The starting design was a 91-residue minibinder, three helices joined by loops, set against a DUF86 domain-containing protein from Pseudomonadota.

Target sequence: MSRDALTLREYVDHVITAIGRIARYTDGLDEAAFGDDELVQDAVIRNIEVIGEACRNIRRYFPAFVARHPEVPFQSRVRDAQRAFAWLP

Starting design: MSARELSPEERARRREILERRLGPEGAEFFSASFEALRQMDDLVKRIKQRRSANDSDSDDGIDVADLITLLQYYADLEVLALLIARAIASR

Modelled complex:
Amino acid sequence: MSRDALTLREYVDHVITAIGRIARYTDGLDEAAFGDDELVQDAVIRNIEVIGEACRNIRRYFPAFVARHPEVPFQSRVRDAQRAFAWLP
Amino acid sequence: MSARELSPEERARRREILERRLGPEGAEFFSASFEALRQMDDLVKRIKQRRSANDSDSDDGIDVADLITLLQYYADLEVLALLIARAIASR
């Protein structure tokens, strides 16, 4: 069965592009203005999801590369952050 | 000409709201994560330029050091997304 997945380079390019979009969408905003702008917030969240999906695919399709580089944080940190901020309402 | 700017008074009020929703530590983390976002555009541009320059035929353009740098920022962005979702849910 042929692979339907992208190359490792292509998944990395998705990460780079998504981070670049987040940087552009937030350009010129301070944190208070960002916190009040639901449209920009949604766009940022969507691109964070793109990064997460690319990282999941890298783990799925390139496990040898991931195993060789345990210092690269391909794993989602959302659950660790939720535990660290459990005291938040 | 800036597209949207808030007055100093409105910025201070929105910051107080953020601190009440997330607590002082959560608000500080939000601000630090947001400042990291502002530094990312230059980093991404430099990485893209390096990859486009085809300075190496030794690999497919994968630089592990660049991945570490990018994904360390992504880890902060995931936490930022959680904080945003909680702030929206509190509205």

Binder helices 2 and 3 made most of the interface, covering a hydrophobic stretch of the target that included V12, I16, I19, F34 and I48. At the edge, arginines from binder helix 1 paired with target D30, E31 and D36. The structures and binding effects described here, however believable, were all computed and never measured.

## Candidate 1

The mutations R38L and I68L lowered predicted affinity. Binder R38 in helix 2 had grazed target L29, while I68 in helix 3 had rested against target E71 and V72. The candidate could not be placed reliably, so its contacts offered no explanation.

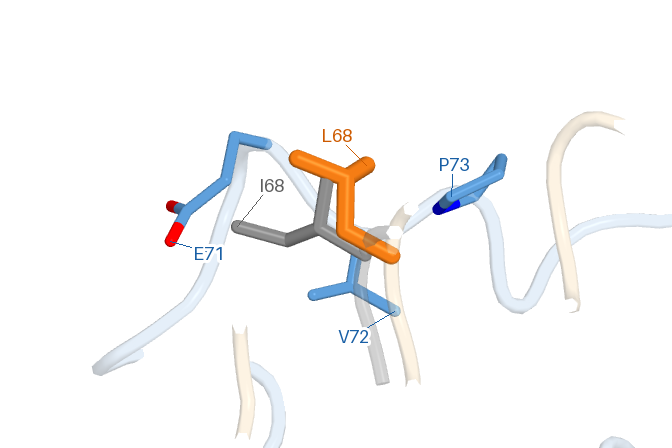
I68L beside target E71, V72 and P73, with the old side chain gray, the new one orange and target residues blue. The close-ups each come from a single predicted structure, whose polar contacts are dashed; the discussion ignores those that don't recur across predictions.

## Candidate 2

With L22K and L82F, predicted affinity was lower. Both leucines had been peripheral, L22 in helix 1 near target W87 and L82 in helix 3 near target V78 and Q82. Added charge or bulk may have been unwelcome, but the binding mode was too uncertain to tell.

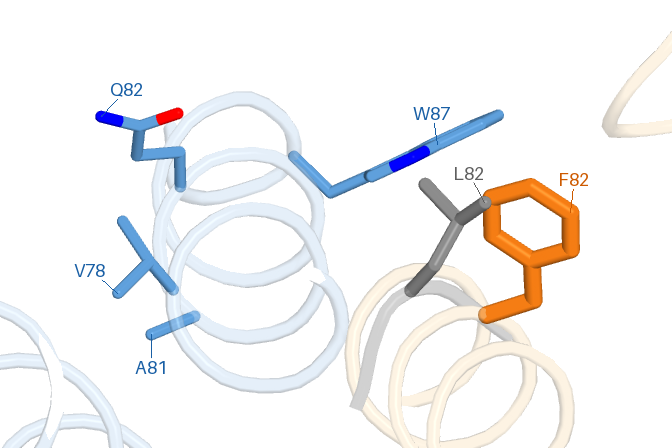
L82F with target V78, A81, Q82 and W87.

## Candidate 3

R15M and L77F left predicted affinity about the same. Methionine could not keep binder R15's salt bridge to target E31, and phenylalanine enlarged a side chain that had lain against target I48. No dependable pose showed how either was accommodated.

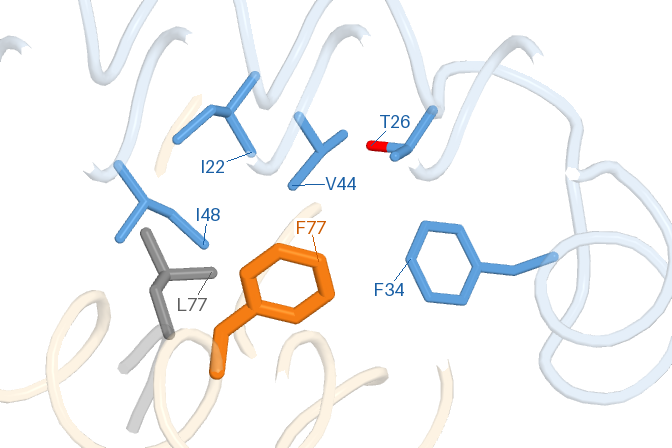
L77F among target I22, F34 and I48.

## Candidate 4

Predicted affinity fell with L22Y, I62E and I88Y. The tyrosines replaced residues that had hardly reached the target, whereas binder loop residue I62 had nestled among target L8, R9, V12 and F65. A carboxylate plausibly suited that largely greasy patch poorly, though the pose was unresolved.

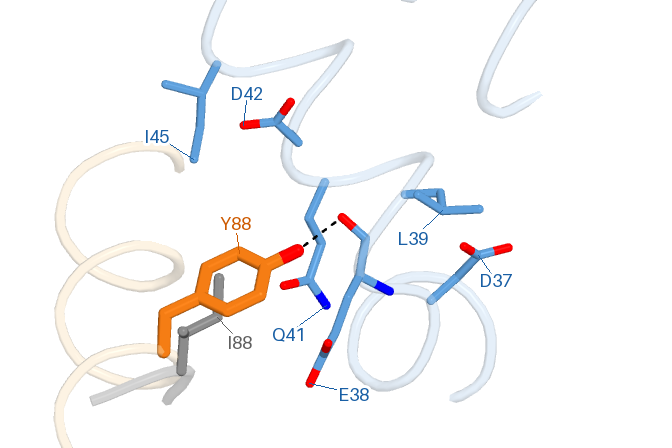
I88Y near target E38, Q41 and D42.

## Candidate 5

E25D together with L71F made little difference to predicted affinity. Binder E25 had leaned on target W87, and L71 had sat against target C55, P73 and F74. Phenylalanine kept that position hydrophobic, but its fit could not be established.

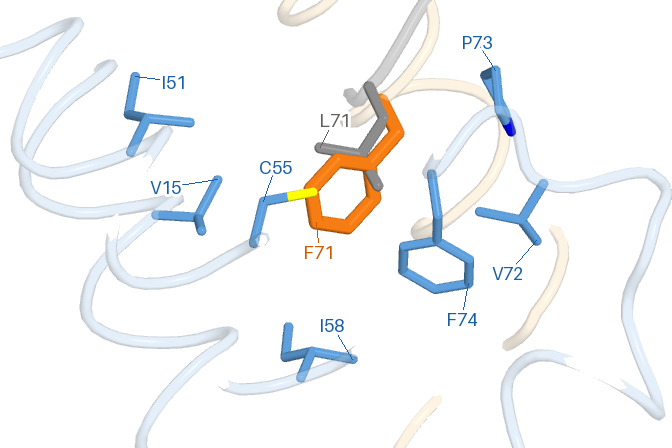
L71F surrounded by target C55, P73 and F74.

## Candidate 6

After R14Y and R91N, predicted affinity was essentially unchanged. Binder R14 had formed a salt bridge with target D36, and the terminal R91 another with target E38. Neither pairing seemed indispensable at this stage, although the new placement was doubtful.

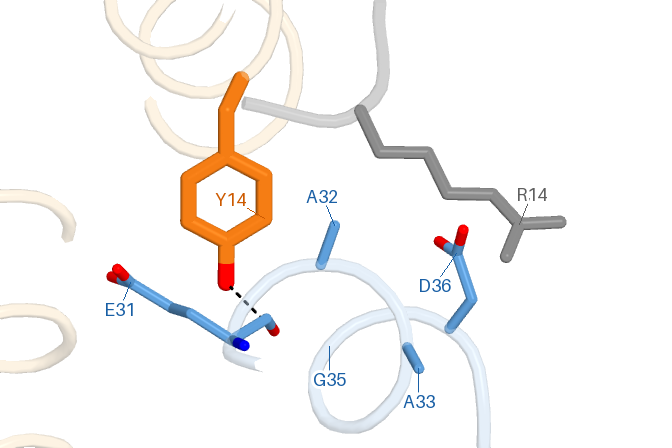
R14Y next to target A32, G35 and D36.

## Candidate 7

V64A and R91E gave lower predicted affinity. Alanine trimmed a helix 3 side chain that had touched target F65 and H69, and glutamate put negative charge where the binder had paired with target E38. Either could have hurt, and no trustworthy pose distinguished them.

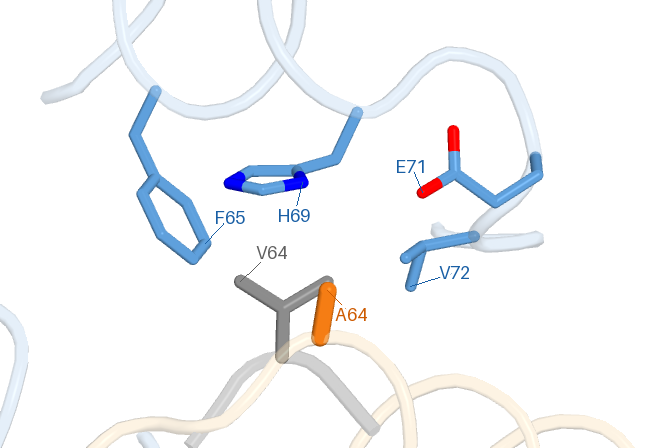
V64A facing target F65 and H69.

## Candidate 8

D55P and R86K raised predicted affinity greatly. In the loop between binder helices 2 and 3, D55 had made no lasting contact, and proline only brushed target R9. In helix 3, R86 had skimmed target L88, while lysine settled against target P89. Binder L67 also gained target V72 and F74, and binder F29 lost target F85.

These modest shifts hardly explained so large a gain. Proline may have stiffened the loop, but neither mutation was tested alone. Both were carried forward in the best design so far.

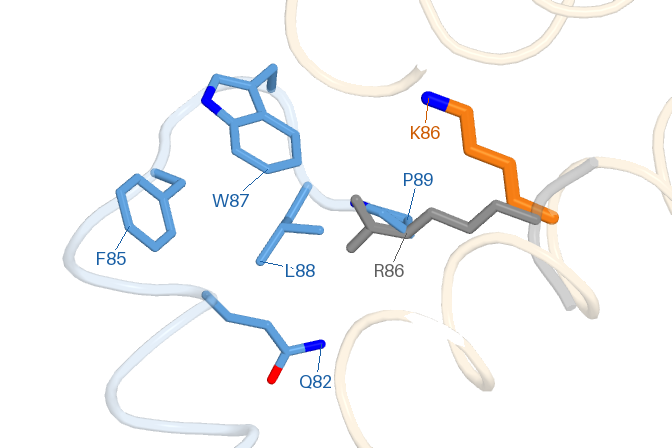
R86K alongside target W87, L88 and P89.

## Candidate 9

Predicted affinity was far lower with F34Y, L37R and L82M. Binder F34 in helix 2 had been enclosed by target T26, L29, D30, E31 and F34, yet tyrosine held no stable contact. Binder L37 had met target I22 and T26, while arginine only skirted target A23 and T26. Methionine at binder position 82 exchanged target Q82 and P89 for F85.

The binder's salt bridges from R14 to target D36 and from R15 to target E31 also vanished, with R14 turning to target D30. Polar groups on the hydrophobic face of helix 2 probably unsettled this side of the interface.

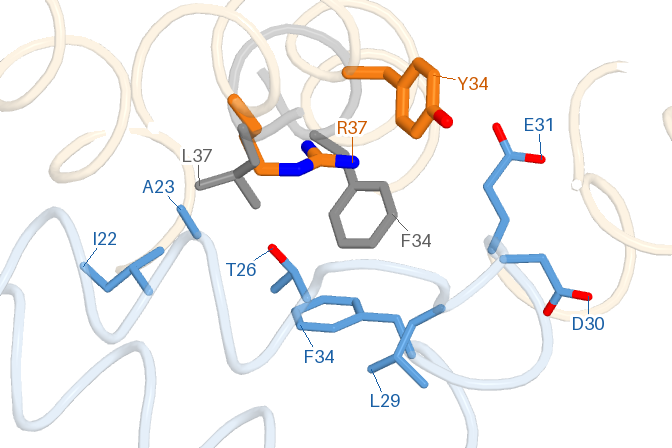
F34Y and L37R against target I22, T26, L29 and F34.

## Candidate 10

E25H, I62V and R91Y brought a steep drop in predicted affinity. Binder E25 had contacted target W87, I62 had covered target L8 and V12, and R91 had paired with target E38. Without a credible pose, the loss could not be traced.

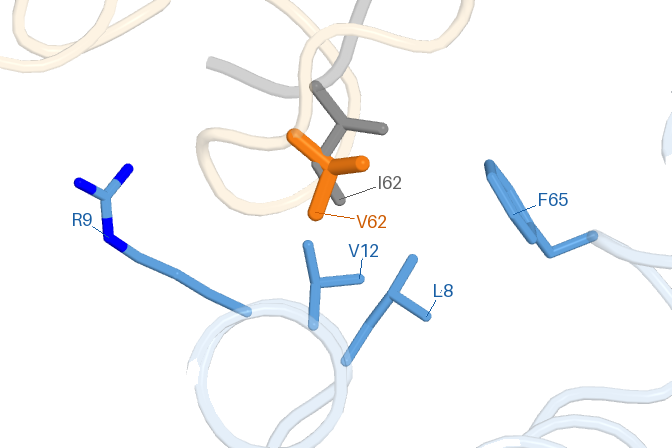
I62V near target L8, R9, V12 and F65.

## Candidate 11

With L6K and R51F, predicted affinity was higher. Near the binder's N-terminus, L6 had touched only target A33. Lysine lay along target A32 and A33, formed a salt bridge with D36 and made a backbone hydrogen bond to D30. Binder R4 also gained a backbone bond to that aspartate.

In helix 2, R51 had paired with target D13 but sat close to the like-charged target R9. Phenylalanine gave up the salt bridge and spread across target R9, V12, D13 and I16. Relieved repulsion, added hydrophobic cover and a better anchored N-terminus may all have contributed. Both mutations were kept.

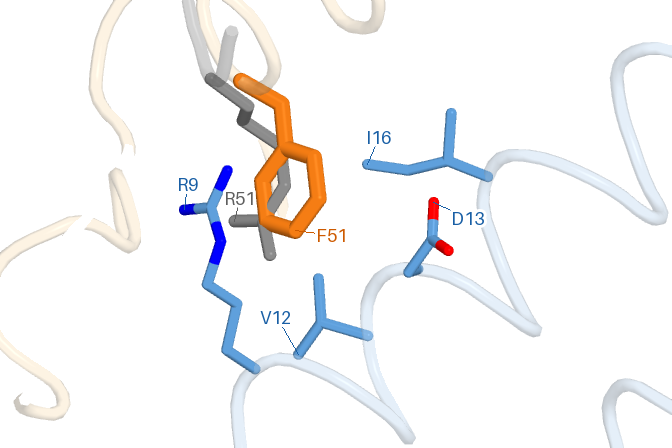
R51F over target R9, V12, D13 and I16.

## Candidate 12

F34L, A75Q and I88R moved predicted affinity higher. Leucine at binder position 34 retained target E31 and F34 while releasing L29 and D30, suggesting that a smaller nonpolar group sufficed. Binder A75 had scarcely reached target R77, whereas glutamine lay against both P73 and R77.

Binder I88, late in helix 3, had lacked a steady partner. Arginine formed a salt bridge with target D42 and hydrogen bonds to target Q41 and the E38 backbone. That match to an acidic patch was an appealing explanation, though it was not isolated. All three mutations joined the best design so far.

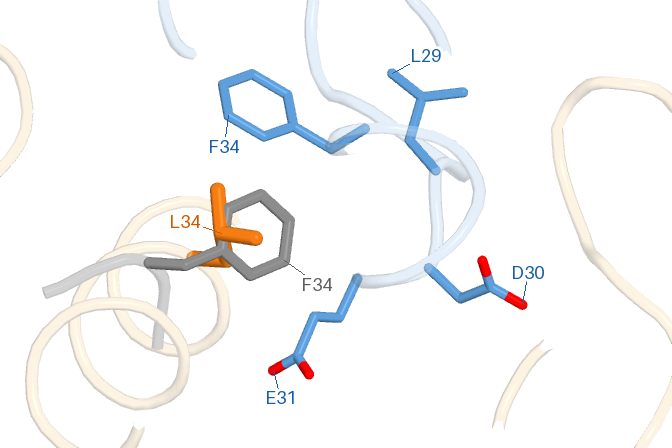
F34L beside target L29, D30, E31 and F34.

## Candidate 13

Predicted affinity held roughly level with E28D and K48R. Binder position 28 stayed clear of the target. Arginine at 48 preserved lysine's salt bridge to target D13 and contact with I16, adding a hydrogen bond to T17 without evident benefit. Neither mutation was kept.

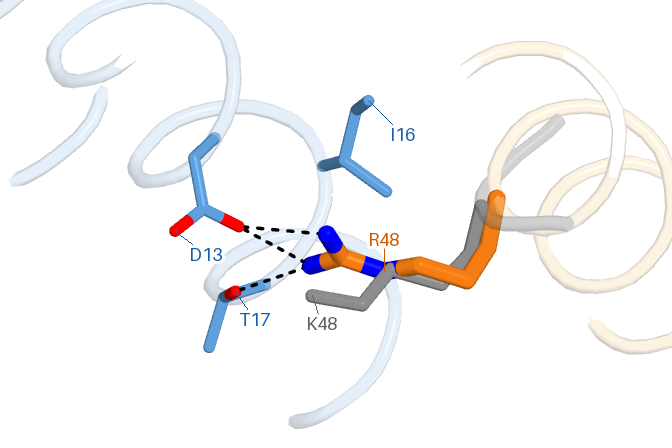
K48R with target D13, I16 and T17.

## Candidate 14

S52D and V64I barely shifted predicted affinity. Binder S52 had glanced off target R9, while aspartate sat near the like-charged target D13. Isoleucine extended binder position 64 from target H69 to F65 as well. The effects may have cancelled or simply been small, and both mutations were dropped.

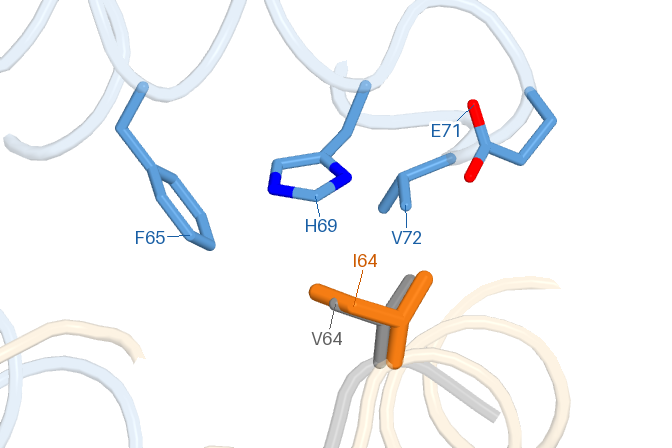
V64I against target F65 and H69.

## Candidate 15

Combining E28D, K48R and E78R left predicted affinity much as it was. The first two behaved as before. Binder E78 had hydrogen-bonded to target S76 and the R77 backbone, while arginine instead lay against target I48. Those bonds appeared replaceable, but nothing was carried forward.

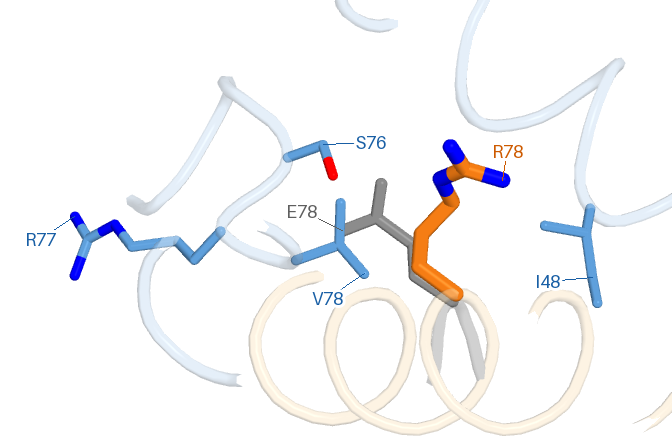
E78R near target I48, S76, R77 and V78.

## Candidate 16

V64I with I68T produced no appreciable change in predicted affinity. Isoleucine at 64 again reached target F65, while threonine loosened binder position 68's hold on target E71 and V72. This edge seemed tolerant of a small polar residue, and neither mutation was retained.

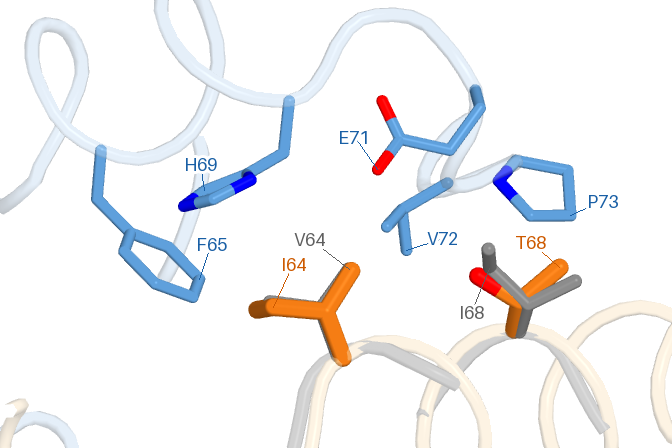
V64I and I68T along target F65, H69, E71 and V72.

## What the target wants

The overall best was candidate 12, carrying L6K, F34L, R51F, D55P, A75Q, R86K and I88R, with predicted affinity far higher than at the start.

Final design: MSAREKSPEERARRREILERRLGPEGAEFFSASLEALRQMDDLVKRIKQRFSANPSDSDDGIDVADLITLLQYYQDLEVLALLIAKARASR

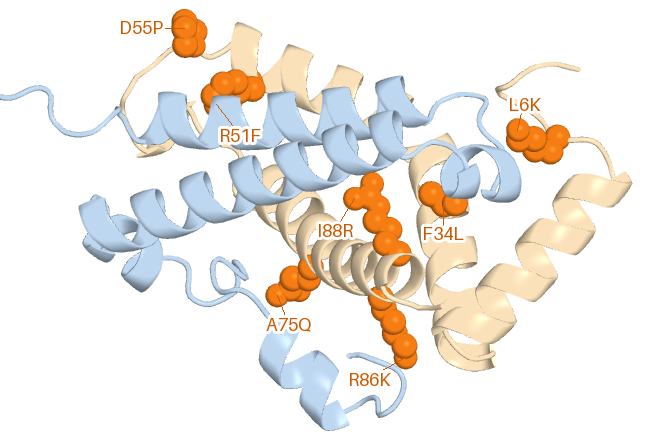
The final complex, with the target pale blue, the binder pale orange and side chains that differ from the start as orange spheres.

The predictions favored a broad hydrophobic face on binder helices 2 and 3. Binder L34 and L37 covered target F34 and I22, and F51 lay across target V12 and I16. Binder L67, L70 and L71 met the patch around target I19, V72 and F74, while Y74 and L77 covered target I48.

Around that core, the favored design placed positive side chains opposite target acids: K6 and R14 at D36, R15 at E31, K48 at D13 and R88 at D42. Proline at binder position 55 and lysine at 86 were worth keeping together, while positions 48, 64 and 78 allowed some substitution.

Because mutations came in groups, the warnings remain inferences. The predictions argued against polar or charged groups at binder positions 34 and 37, against replacing I62 with a smaller or acidic residue, and against crowding target R9 with another positive charge.